Side chain choices in a minibinder for ATP synthase subunit delta

The target was the delta subunit of ATP synthase from an unclassified Acidobacteriota bacterium, or possibly one domain of it. The site was a mostly helical surface where leucines and other nonpolar residues lay among arginines and glutamates.

Target sequence: MSSVAANRYATALIDALYPHKAELGLQQLQSFASLLTEEPNGRRLLENPAMGGDRRNRLLKEISAALAFDRRVANFITILANRNRLPILEDIIIEYQRLLDKRLGIVRARVTAAGTLDPTQQRALASTLQELTGQQVRMEVTIDPSLIGGVVAQVGSTVYDGSVRQKLQAFKSRLVGE

The starting minibinder, 64 residues long: MTLLRRLLEKEQRTELEEQIEEARKKAKNPEEFKYAKLSEYRKYVDFSKENGLDYFSGKDALKQ

Structure prediction before any mutation:
């Protein structure tokens, strides 16, 4: 249920902001979500229907001004609050990022590496993942020292184990060079 | 102090000031205004306490 509503709200906002302000819209929604996380009592008040629409709208206007939100983002946040949809804000942000990535032709790769990847290693891995997926890849790298040898990359539901692939490539190279 | 808490406290003070001004306009005599002002201040304090917000002292608020 919340994912359907989140998709509808995210689609409406990205349609209004794409292409020129779509990334700004994501950043501003994330800033608003961070603001609410910093003060849970304030979030509870903004989510409470009993707060009264005029008071809530004045507060949201001040938040938007203080964080310099684009007019369409400010209007969007006010609509969410008036429709009692602030509880799904984080789901909306997830959907918005997904829709934005799709429009930009970007897939995200979750990369877990045993150690820090230098820029040359990062470029090589990104190139390999782009060949495998056929799309522009943005990597999100996490270091896990307990990972034995190599790297693991997840793109969508597909997992690429770099240590296994390296072993296969080395084995294949040996067979061909015979 | 978080930005959201600061803005909430500012909004509560603005609401109090507006309600006191409305009470001043409606009051038929100084005594009626005094009681209405104290009633609005109590509401402001109760709301602030319920929600973990700091509030403007009664001495400062009632001098207006």
């Amino acid at each position: 249920m919340s994912s359907v509503a989140a998709n509808r709200y995210a689609t409406a906002l990205i349609d209004a902001l794409y292409p020129h302000k779509a990334e700004l819209g994501l950043q501003q929604l994330q800033s608003f979500a961070s603001l609410l996380t910093e003060e849970p009592n304030g979030r509870r008040l903004l989510e409470n229907p009993a707060m009264g629409g005029d008071r809530r709208n004045r507060l949201l206007k001040e938040i938007s001004a203080a964080l310099a939100f684009d007019r369409r983002v400010a209007n969007f946040i006010t609509i969410l609050a008036n429709r009692n949809r602030l509880p799904i804000l984080e789901d909306i942000i997830i959907e918005y990022q997904r829709l934005l990535d799709k429009r930009l032709g970007i897939v995200r790769a979750r990369v877990t590496a045993a150690g820090t990847l230098d820029p040359t290693q990062q470029r090589a891995l990104a190139s390999t993942l782009q060949e495998l997926t056929g799309q522009q890849v943005r990597m999100e790298v996490t270091i896990d020292p307990s990972l034995i040898g190599g790297v693991v990359a997840q793109v969508g539901s597909t997992v690429y184990d770099g240590s296994v692939r390296q072993k296969l490539q080395a084995f294949k190279s040996r067979l061909v060079g015979e | 102090m978080t930005l959201l808490r600061r803005l909430l406290e500012k909004e509560q003070r603005t609401e109090l000031e507006e309600q006191i001004e409305e009470a001043r306009k409606k009051a038929k005599n100084p005594e009626e205004f005094k009681y209405a002002k104290l009633s609005e201040y109590r509401k402001y304090v109760d709301f602030s306490k319920e929600n973990g917000l700091d509030y403007f002292s009664g001495k400062d608020a009632l001098k207006q």

All structures and binding outcomes described here were computed, not measured. Each variant was compared with the working design, meaning the best sequence up to that point.

The first variant put glycine in place of Glu15, in the binder's first helix, and predicted binding stayed about the same. Neither it nor the starting design could be placed reliably on the target, so there were no contacts to compare. Glu15 stayed.

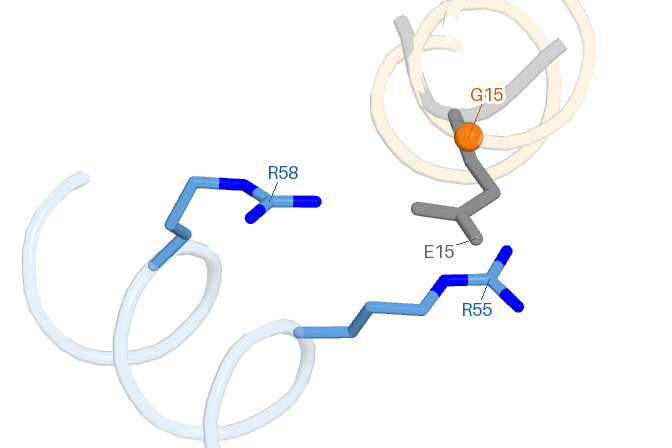
Glycine (orange) in place of binder Glu15 (gray), with target Arg55 and Arg58 (blue). Each close-up shows one of several predicted models, with close polar atoms joined by dashes; only those that persist from model to model count as bonds in the text.

With methionine in place of Leu8, also in the first helix, the binder was predicted to bind more tightly. It now had a well-defined position, with Met8 lying against target Gly42, Leu45 and Leu59. Methionine is longer and more flexible than leucine, which may have let it reach across both target leucines and the shallow spot at the glycine. This became the working design.

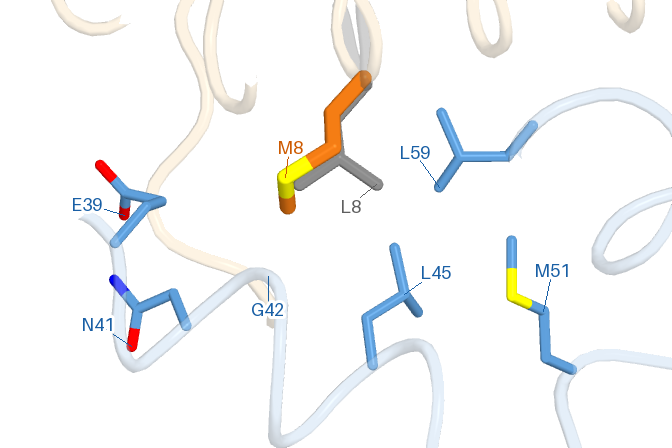
Methionine in place of binder Leu8, with target residues including Gly42, Leu45 and Leu59.

Tryptophan in place of the binder's Glu11 left the modelled interaction essentially unchanged. The glutamate had formed salt bridges with target Arg55 and Arg58. Tryptophan instead lay against both arginines and target Leu45, Met51 and Leu59, and hydrogen-bonded to the Arg55 backbone. The added packing may have roughly offset the lost charge pairing, though neighboring contacts shifted too. Glu11 was kept.

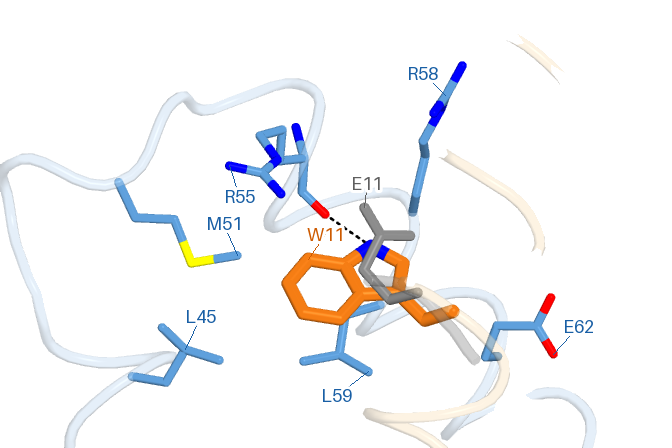
Tryptophan in place of binder Glu11, with target residues including Leu45, Met51, Arg55, Arg58 and Leu59.

Phenylalanine in place of Leu4, near the start of the first helix, was predicted to destabilize the complex severely. Leucine had nestled among target Leu35, Leu36, Glu39, Gly42 and Ile63, whereas the variant had no dependable binding position. So enclosed a space probably could not take a rigid aromatic ring, and the change was dropped.

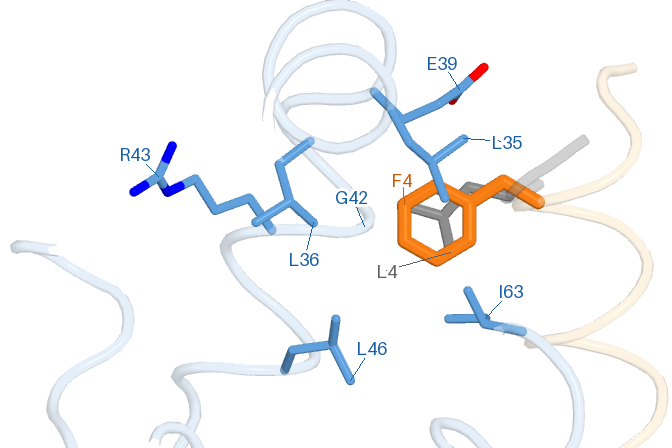
Phenylalanine in place of binder Leu4, with target residues including Leu35, Leu36, Glu39, Gly42 and Ile63.

A variant with phenylalanine in place of Leu7, one helical turn along, was predicted to bind far more weakly. Leucine had rested against target Glu62 and Ile63, and with the ring there the binder's placement became uncertain. Being nonpolar was apparently not enough without a matching shape. Leu7 remained.

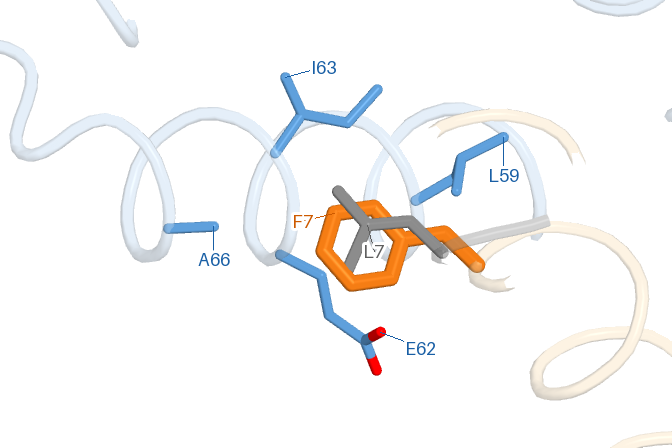
Phenylalanine in place of binder Leu7, with target Leu59, Glu62, Ile63 and Ala66.

With asparagine in place of the binder's Met8, the modelled interaction got much weaker. Methionine had spanned target Gly42, Leu45 and Leu59, but no trustworthy arrangement emerged for asparagine. Its short, polar side chain would likely give up water without finding good partners on the leucines. The working design kept methionine.

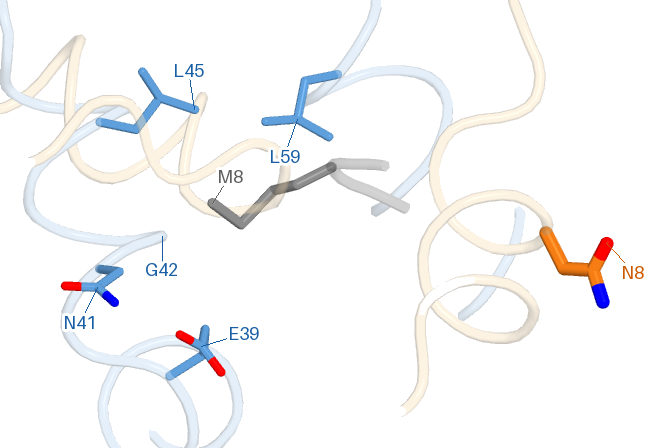
Asparagine in place of binder Met8, overlaid on the earlier design's pose, with target residues including Gly42, Leu45 and Leu59.

Tyrosine in place of the binder's Leu7 was far inferior by the score and was set aside. Where leucine had met target Glu62 and Ile63, there was no longer a clearly defined interface. Since tyrosine and phenylalanine fared alike, their shared bulky ring was a likelier cause than the hydroxyl group.

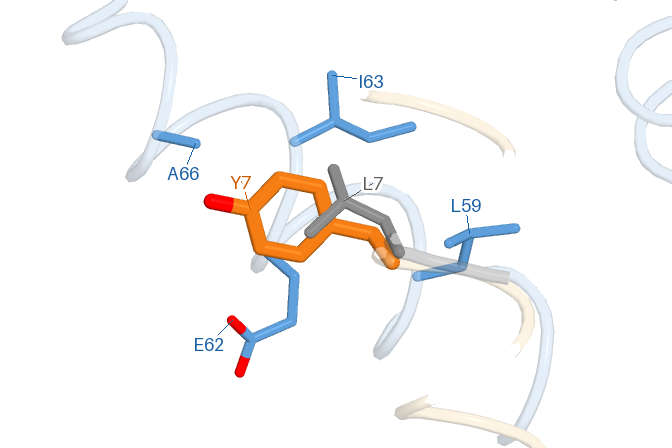
Tyrosine in place of binder Leu7, with target Leu59, Glu62, Ile63 and Ala66.

In the binder's second helix, glutamate in place of Phe47 made little difference to predicted binding. The ring had leaned on target Leu45 and Arg55, while glutamate found no lasting partner. Binder Met8 also lost target Leu59, and binder Gln12 its hydrogen bond to target Arg55. However, binder Tyr55 picked up contact with Leu45, perhaps compensating. Phe47 was retained.

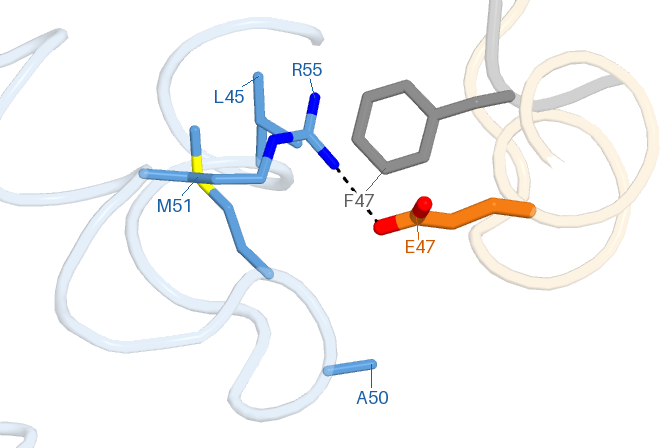
Glutamate in place of binder Phe47, with target Leu45, Ala50, Met51 and Arg55.

Histidine in place of the binder's Glu15 was predicted to stabilize the complex greatly, and it entered the working design. Glutamate had lain against target Arg55 and formed salt bridges with it and Arg58. Histidine kept only the packing against Arg55, so the contacts alone did not explain the gain. Possibly its ring suited the arginine's flat end, while the lost bridges mattered little because binder Glu11 already paired with both arginines. Glycine had removed the same charge without benefit, although in a design lacking Met8.

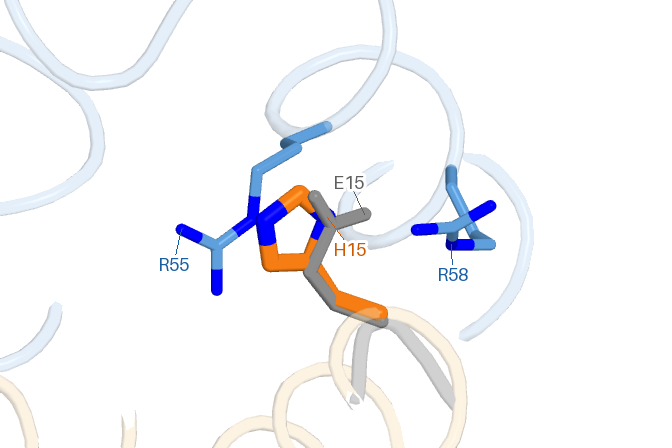
Histidine in place of binder Glu15, with target Arg55 and Arg58.

Carrying aspartate in place of Glu11, the binder was predicted to bind more weakly. Glutamate had touched target Arg55, Arg58 and Leu59 and formed salt bridges with both arginines, but aspartate reached only Arg55. The charge was the same, so the loss probably came from a side chain one carbon shorter. Glu11 stayed.

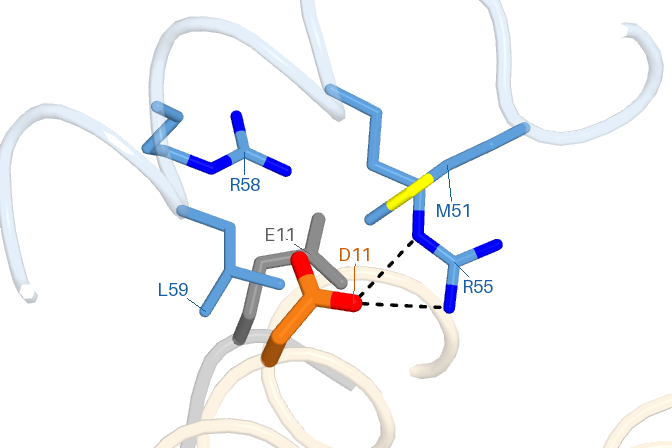
Aspartate in place of binder Glu11, with target Met51, Arg55, Arg58 and Leu59.

Aspartate in place of Lys10, in the first helix, made the modelled interaction far weaker. Lysine had formed a salt bridge with target Glu62, and the variant could not be positioned with any certainty. Reversing the charge presumably turned attraction into repulsion. The change was not kept.

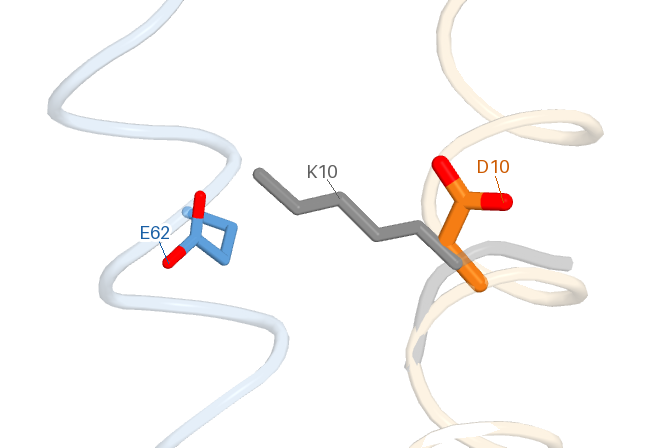
Aspartate in place of binder Lys10, with target Glu62.

Further along that helix, leucine in place of Glu18 was superior by the score and was carried forward. A salt bridge with target Arg58 gave way to a glancing touch, which hardly accounted for the result. Elsewhere, binder Leu7 gained contact with target Ala66, and binder Lys10 settled against target Glu62. The benefit may have come from a small shift in seating or from leucine's strong tendency to form helices.

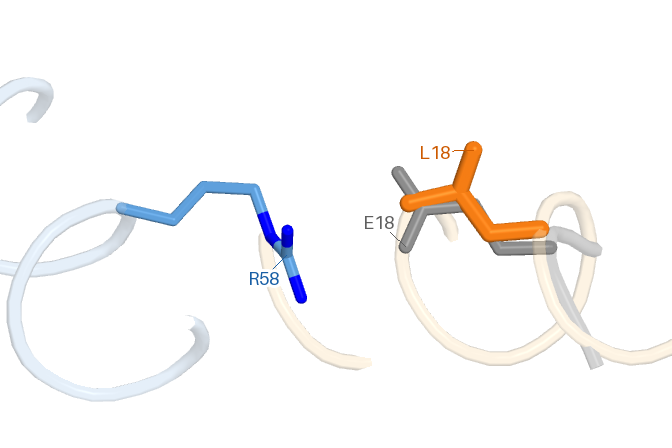
Leucine in place of binder Glu18, with target Arg58.

With alanine in place of the binder's Gln12, the modelled interaction got stronger. Glutamine had hydrogen-bonded to target Arg55, which alanine only grazed. Meanwhile, binder Met8 gained contacts with target Asn41 and Leu45, and the backbone of binder Asn51 formed a hydrogen bond to that same asparagine. A small, helix-favoring residue may have let its neighbors fit more closely. Ala12 joined the working design.

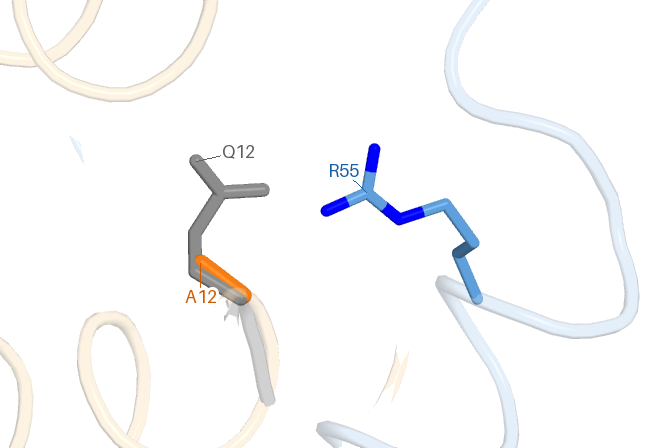
Alanine in place of binder Gln12, with target Arg55.

Leucine in place of Met8, restoring the binder's starting residue, was predicted to destabilize the complex. Methionine had touched target Asn41, Gly42, Leu45 and Leu59, and leucine held only Leu59. This agreed with the earlier comparison and again suggested that reach mattered. Met8 remained.

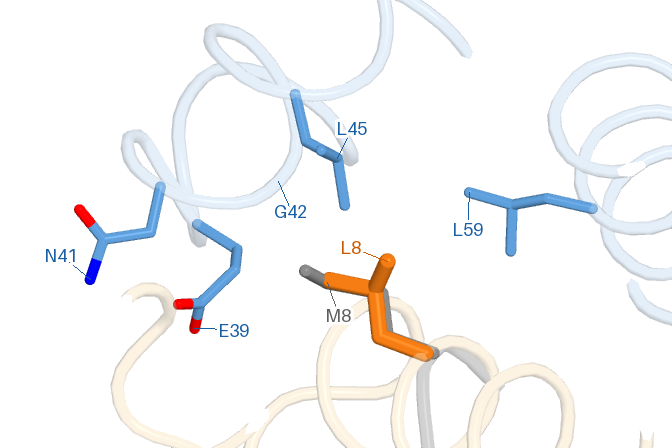
Leucine in place of binder Met8, with target residues including Asn41, Gly42, Leu45 and Leu59.

A variant with alanine in place of Gly52, in the loop after the binder's second helix, was predicted to bind much more weakly and was dropped. Glycine had only brushed target Asn41, and alanine made no consistent contact. Binder Thr2, Leu3 and Met8 lost their contacts with target Glu38, Ala66 and Asn41, respectively. Glycine permits backbone angles that alanine disfavors, so an altered loop may have shifted the binder.

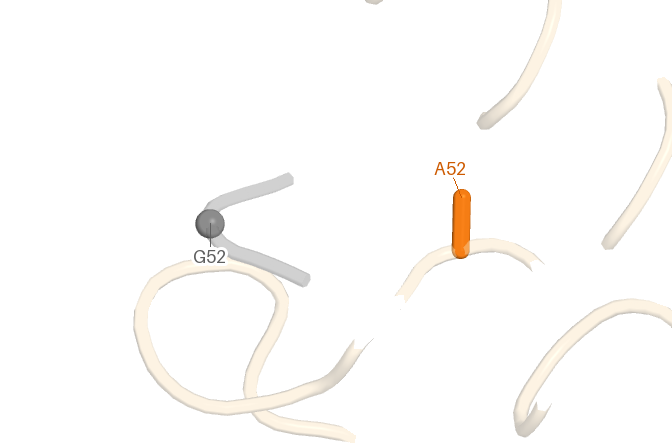
Alanine in place of binder Gly52, with the earlier binder overlaid on the new pose and no target residue near enough to draw.

The best design overall combined Met8, Ala12, His15 and Leu18. It was predicted to bind far more tightly than the starting design, with a confidently modelled interface.

Its sequence: MTLLRRLMEKEARTHLELQIEEARKKAKNPEEFKYAKLSEYRKYVDFSKENGLDYFSGKDALKQ

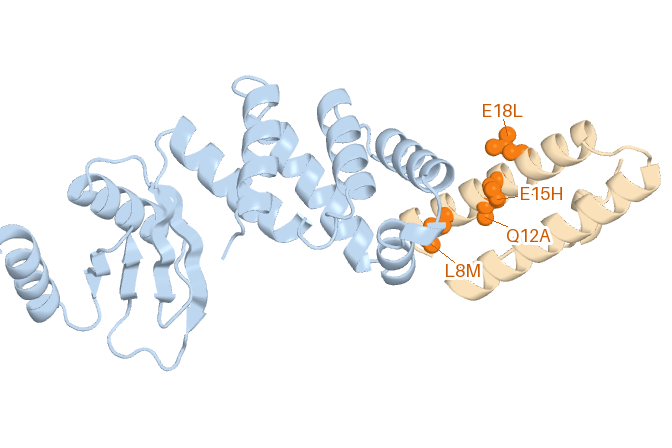
The final complex, with the target in pale blue, the binder in pale orange and side chains that differ from the start as orange spheres.

For this target, the predictions favored a helix with a closely fitted nonpolar face. On the binder, that meant leucine at position 4 among target Leu35, Leu36 and Ile63, leucine at 7 against target Glu62, Ile63 and Ala66, and flexible methionine at 8 reaching target Gly42, Leu45 and Leu59. Beside this face they favored matching charges, with binder Lys10 opposite target Glu62 and binder Glu11 spanning target Arg55 and Arg58, although tryptophan at 11 did about as well.

Around the edge, binder Ala12, His15 and Leu18 were preferred over residues that made hydrogen bonds or salt bridges to those arginines, while position 47 tolerated glutamate as well as phenylalanine. The predictions argued against aromatic rings at binder positions 4 and 7, shorter or polar side chains at 8, a negative charge at 10, a shortened acid at 11, and even the small step from glycine to alanine at 52.